# Minibinder mutations against protein-glutamate methylesterase

A lone tryptophan on a loop is the most distinctive residue of this site on a bacterial protein-glutamate methylesterase. The site also takes in glycine-rich loops and helices bearing histidines and arginines. All structures and binding changes here are computed, and none is measured.

Target sequence: MAVGASAGGHRALRTVISRLPADYPLPLLVVQHLHSGDEGGFARGLEHVSALSVVTPCDKQSIEAGRIYVAPANYHMLIEWDRSIALSTDPRVKWSRPSIDVLFDSAARVYRESLAAVILTGANDDGAEGMQAIRDVGGMTIAQDPGTAESPRMPQAAIDAAAIDSVLSLEGIAELLLGLGMGSTAKGRGTE

Starting binder sequence: EPPPPEAFMTDEDIRLSLIYMLGMKSKDMKKFLEPENNLEAIREELEKYDVPEVYKRMLRRLQ

In silico complex, binder last:
Amino acid sequence: MAVGASAGGHRALRTVISRLPADYPLPLLVVQHLHSGDEGGFARGLEHVSALSVVTPCDKQSIEAGRIYVAPANYHMLIEWDRSIALSTDPRVKWSRPSIDVLFDSAARVYRESLAAVILTGANDDGAEGMQAIRDVGGMTIAQDPGTAESPRMPQAAIDAAAIDSVLSLEGIAELLLGLGMGSTAKGRGTE
Amino acid sequence: EPPPPEAFMTDEDIRLSLIYMLGMKSKDMKKFLEPENNLEAIREELEKYDVPEVYKRMLRRLQ
């Protein structure tokens, strides 16, 4: 599962992540637009409200079930074909590194129709192109209702660019993610 | 010309970012998370540490 946020994302991500139980089975891949001086404080702060382990990944780290991976400041986070994490110092995208589009595009190529993606509050249109790429491969597309977002531009841009499956409040998004985790567990196939 | 990093942050993003920085330094983040109007406590605690200039700009913006 891939999640992107920008302006207003600190509170939005706390709201959604705090709802996930310790036995939540799905991995989360998170890009929050971070200032270049963040030295892991965002990830640590998110871990404070999370029942799941919150990880600042190393290059080539394997993605494990029930963990939250937060892209570190000053690196793009990409998903490799073997479902490991790659960290990149390629140029900033729309003034950001990490970029939501970089995560979404790489995750769409690897996970395809098994991917669910969430775009939350933010002040630019990063993530909109990636959301279209996820839709194109049959992935599930979820946007925060712009009327509930501290900064509506990011979720609105995704809605304008792609056919979004669900437009929800933060609480509605948390409930949908819980349901996806229950569905995965109920099927018992161990698919990701 | 790139905008400064804090230009993409709301006041709540900045407040939480300052609290998280203090949690990395003092390991007592909980006392700063509770009341929304705890800016003075954050400011006083932050002055005890040598922090990057971006955090000093963030604090000035909230004042």

The 63-residue binder starts without a reliable pose. Every mutation is in the binder, and each mutant is compared with the parent sequence, the best design up to that point.

## E1->L/P5->A/L16->Y/M58->Q

E1->L/P5->A/L16->Y/M58->Q leaves predicted binding about the same. Neither version docks convincingly, so contacts cannot be compared.

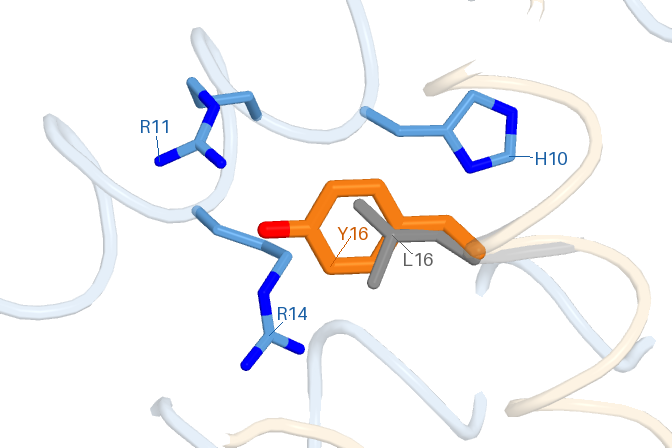
L16->Y is shown with target H10, R11 and R14, with the old side chain gray, the new one orange and target residues blue. These views use one predicted model apiece and draw its polar contacts as dashes; a bond that most other predictions lack is treated as absent in the text.

## F8->Y/V54->I

With F8->Y/V54->I, predicted binding is essentially unchanged. The binder gains a hydroxyl in a loop and a little bulk in helix 4, but its placement stays uncertain.

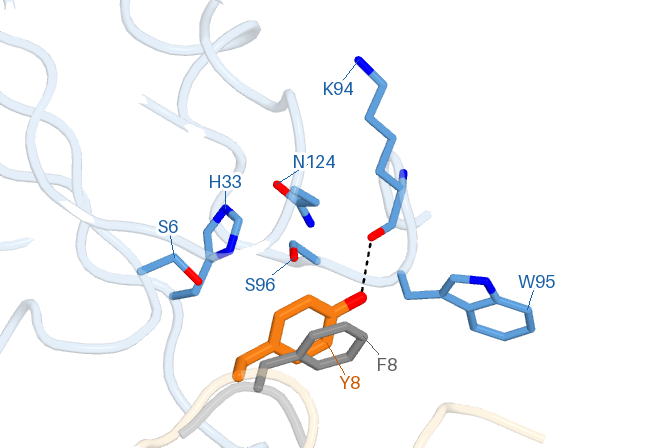
F8->Y is shown with target residues including S6, H33 and W95.

## E12->K/D13->E/S17->R/L33->N

E12->K/D13->E/S17->R/L33->N is expected to hurt. Helix 1 becomes more positive and helix 2 loses a hydrophobic side chain, but without a trustworthy pose the cause is unknown.

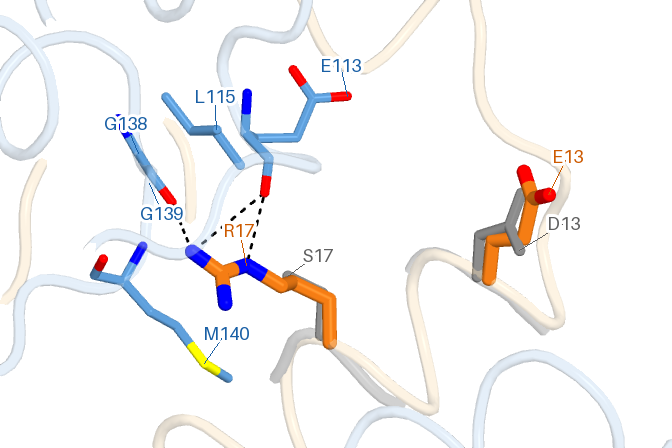
D13->E and S17->R are shown with target E113, L115 and M140, with the parent laid onto the mutant's pose.

## E1->M/Y20->R/G23->F/Y55->F

For E1->M/Y20->R/G23->F/Y55->F, predicted binding is reduced. Again there is no dependable interface to explain the result.

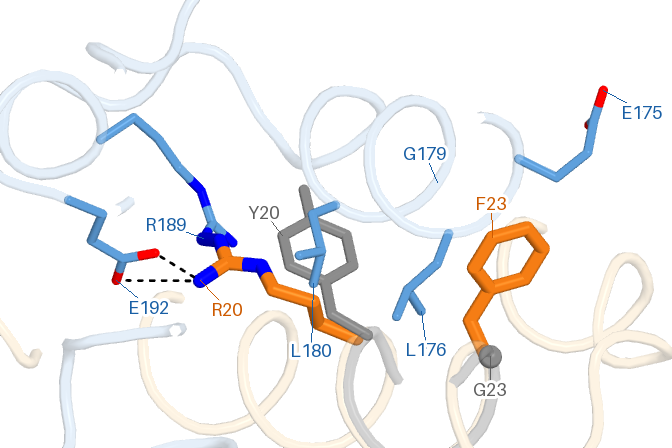
Y20->R and G23->F are shown with target E175, L176 and R189, with the parent laid onto the mutant's pose.

## F8->L/K27->R

F8->L/K27->R makes little predicted difference. Binder L8 grazes target A7, while binder R27 finds no lasting partner. The starting sequence remains the parent.

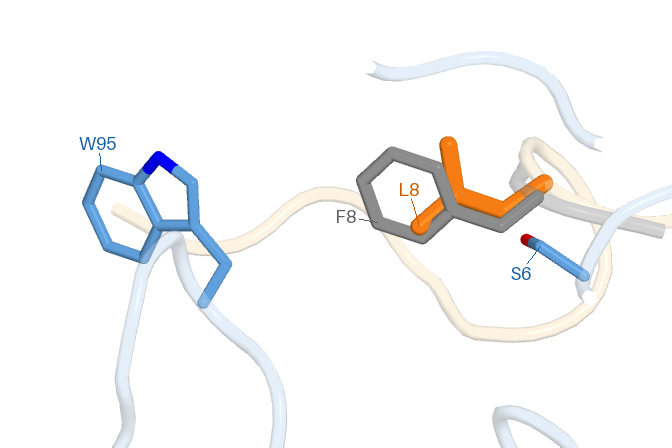
F8->L is shown with target S6 and W95.

## P5->S

P5->S is expected to help and is carried forward. Where the parent has no settled pose, the new loop serine rests against target H35 and S36 and hydrogen-bonds to S36, including its backbone. Proline and the earlier alanine lack a hydroxyl, so this polar attachment plausibly helps locate the binder.

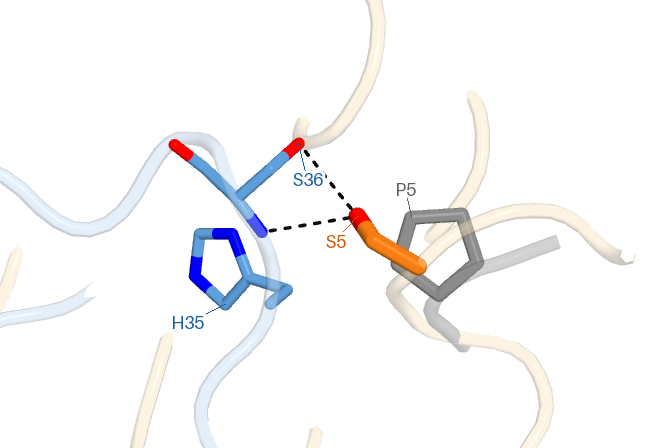
P5->S is shown with target H35 and S36.

## E12->D/V54->T

Predicted binding is improved by E12->D/V54->T, and both mutations stay. In helix 4, binder T54 keeps valine's branched shape and its packing on target H35, while adding a hydrogen bond to H35 and contact with target G37.

In helix 1, binder D12 retains the salt bridge to target R11, although it lies near the like charge of target E150. Binder T10 gains a hydrogen bond to E150, and binder D13 no longer sits close to that charge. Neither mutation can be credited alone.

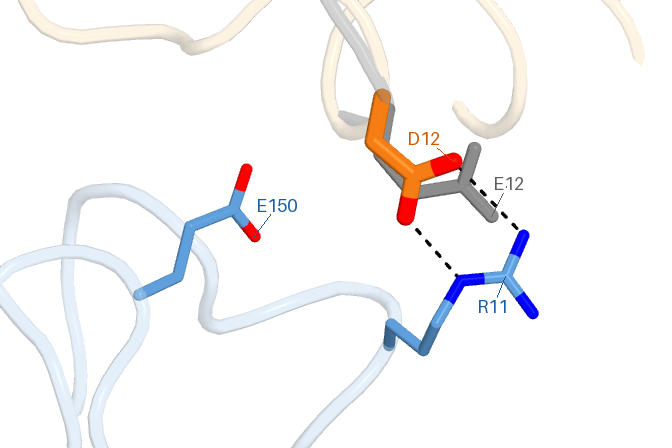
E12->D is shown with target R11 and E150.

## F8->L/Y20->A/T54->N

F8->L/Y20->A/T54->N reduces predicted binding. Binder F8 nestles against target S6, A7, H33 and L34, whereas leucine only skims this region. Binder Y20, in helix 1, covers target H10, G41, F42 and G45 and hydrogen-bonds to R14; alanine reaches only G41. Binder N54 bonds to target S36 in place of H35. The lost aromatic packing is a likely cost, though the three effects cannot be separated.

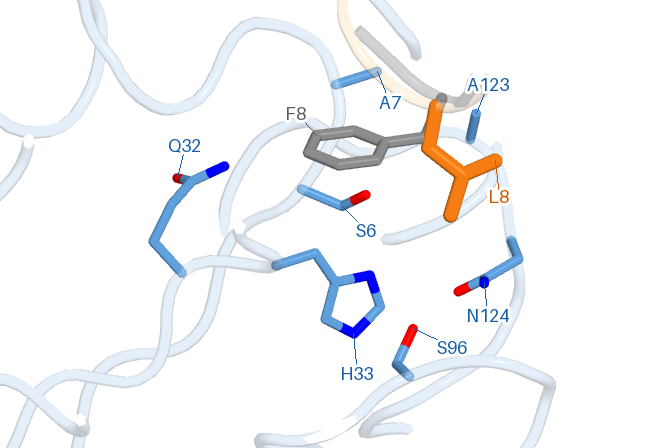
F8->L is shown with target residues including S6, A7 and H33.

## P2->A/P3->V/P52->A

Predicted binding holds steady with P2->A/P3->V/P52->A, and the parent is retained. Binder positions 2 and 3 stop packing on target W95, and position 52 now only brushes target G37. These proline contacts therefore appear dispensable, even those with the tryptophan.

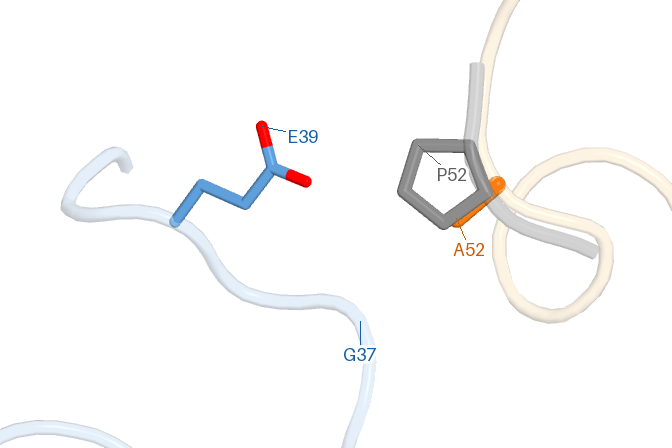
P52->A is shown with target G37 and E39.

## F8->V/P52->T

F8->V/P52->T is expected to hurt. Valine reduces binder F8's broad contact to a light touch on target A7, and binder T52 loses target G37. Nearby, binder T54 loses its hydrogen bond to target H35 and its packing on G37. Either the missing ring or the disturbance around helix 4 could be responsible.

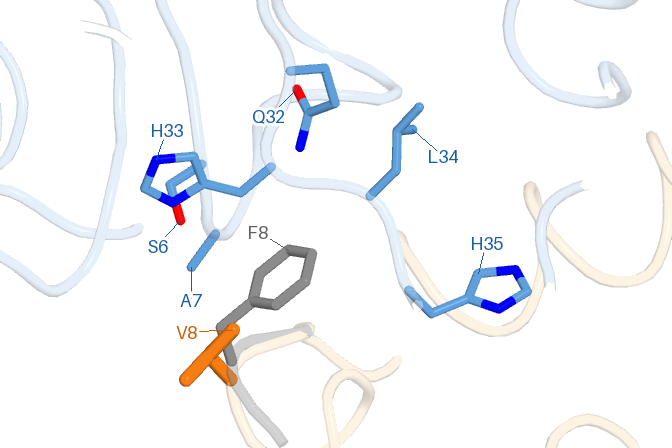
F8->V is shown with target residues including S6, A7, H33 and L34.

## Y20->W/L33->F

With Y20->W/L33->F, predicted binding is improved, and this mutant becomes the parent sequence. Binder W20 gives up tyrosine's hydrogen bond to target R14 but packs against R14, H10, F42 and G45. In helix 2, binder L33 touches only target H48, whereas F33 spreads over R14, G45, H48 and V49.

Glycine leaves room on a helix surface, which probably suits these larger rings. Binder K25 also gains a salt bridge to target E39, while a few packing contacts elsewhere lapse.

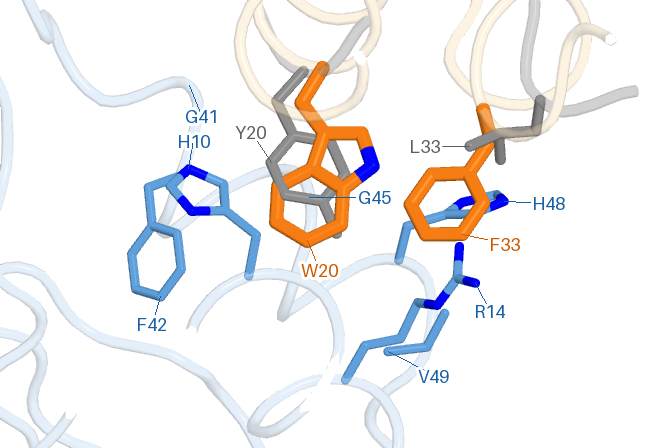
Y20->W and L33->F are shown with target residues including H10, R14, F42, G45 and H48.

## S5->P/W20->D/F32->M/T54->Q

S5->P/W20->D/F32->M/T54->Q is expected to hurt badly. Proline removes binder S5's hydrogen bonds to target S36. Binder D20 forms a salt bridge with target R14 but abandons the packing on H10, F42 and G45, which suggests that charge pairing is a poor substitute for the ring.

Binder Q54 trades target H35 for a bond to S36, and binder F8 loses packing too. Binder position 32 has no lasting target contact in either form.

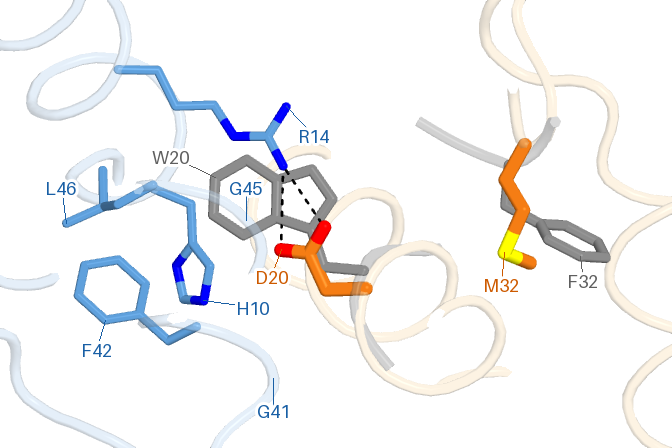
W20->D and F32->M are shown with target residues including H10, R14, G41 and F42.

## P2->R/L16->V/K30->L

Predicted binding falls sharply with P2->R/L16->V/K30->L. Binder R2 still meets target W95 but brings positive charge near target R92. In helix 1, the shorter V16 keeps target H10 and loses R11.

Binder L30 sits more fully against target H48 than lysine does, yet binder W20 loses target R14, binder F33 loses target V49, and the K25 salt bridge breaks. Repulsion and looser packing may both contribute.

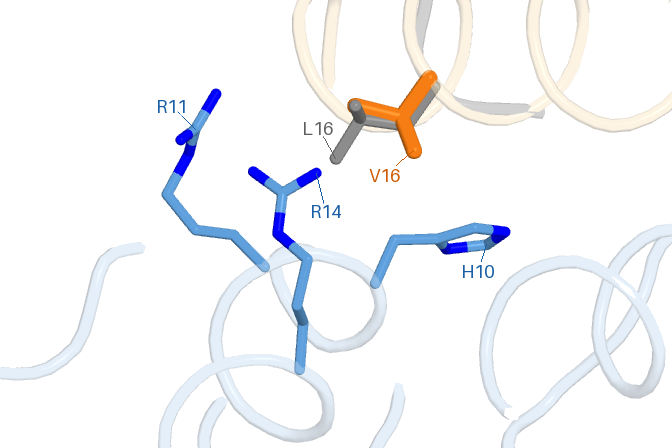
L16->V is shown with target H10, R11 and R14.

## I19->V/M21->Y/P35->K/E53->D

I19->V/M21->Y/P35->K/E53->D is expected to help, and all four are kept. Binder M21, in helix 1, only grazes target G41, while tyrosine packs on target E39 and hydrogen-bonds to it, a natural pairing of hydroxyl and carboxylate.

The other three positions have no persistent target contact but may act indirectly. Binder E36 gains a salt bridge to target R11, and binder S17 and M29 add packing, although binder K25 loses its bridge to target E39. The tyrosine's own share is uncertain.

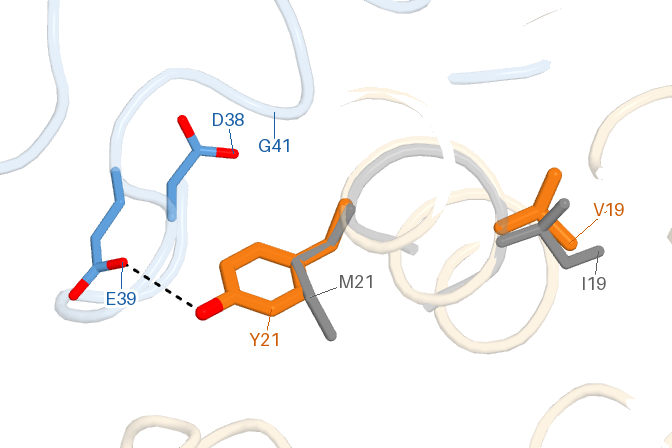
M21->Y and I19->V are shown with target D38, E39 and G41.

## D13->M

D13->M greatly reduces predicted binding. Binder D13, in helix 1, sits against target A7 and G8 and hydrogen-bonds to the backbone of G8 and G9. A carboxylate is well suited to the exposed amide groups of a glycine loop, and methionine cannot replace those bonds. The mutant has no reliable pose, which points to this aspartate as an anchor.

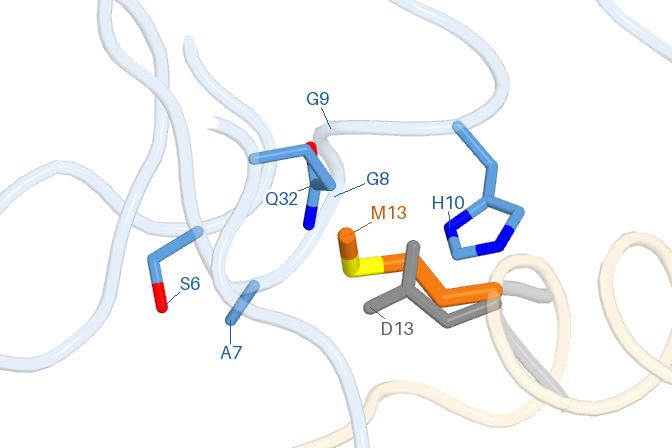
D13->M is shown with target residues including A7, G8 and G9, with the mutant laid onto the parent's pose.

## F32->A/L39->A/R60->K

F32->A/L39->A/R60->K improves predicted binding and is adopted. None of these positions, in binder helices 2, 3 and 4, holds a contact with the target before or after. Binder W20 picks up target L46, binder D12 and T54 regain packing on target R11 and G37 respectively, and binder F8 loses target L34. A subtle repacking is possible, but the contacts do not clearly explain the gain.

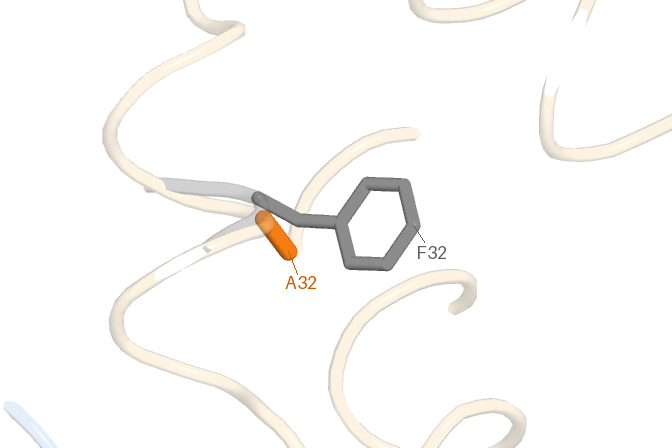
F32->A is shown with no target residue close enough to draw.

## The resulting design

This mutant is the best overall, with a confidently modelled interface and far better predicted binding than the start.

Final binder sequence: EPPPSEAFMTDDDIRLSLVWYLGMKSKDMKKAFEKENNAEAIREELEKYDVPDTYKRMLKRLQ

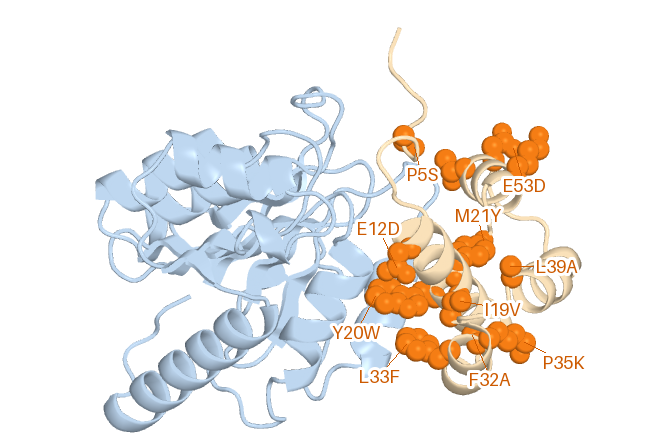
The whole final complex shows the target in pale blue, the binder in pale orange and side chains that differ from the start as orange spheres.

## What the target wants from a binder

The predictions favor short polar side chains against the target's loops. Single mutations support binder D13 at the backbone of target G8 and G9, and binder S5 at target S36. Target H35 is surrounded by binder side chains, with T54 and Y55 supplying hydrogen bonds.

Evidence from combined mutations favors aromatic rings at binder 20 and 33, over the helical surface around target H10, F42, G45 and H48. It also supports binder F8 beside target A7 and H33, leucine at binder 16, and a tyrosine at binder 21 for target E39. In the model, acidic binder residues 12 and 36 pair with target R11, and E36 also reaches R14.

The predictions argue against removing the carboxylate at binder 13 and, less directly, against small or charged residues at 20, amide side chains at 54, and positive charge near target R92. Packing on target W95 appears optional.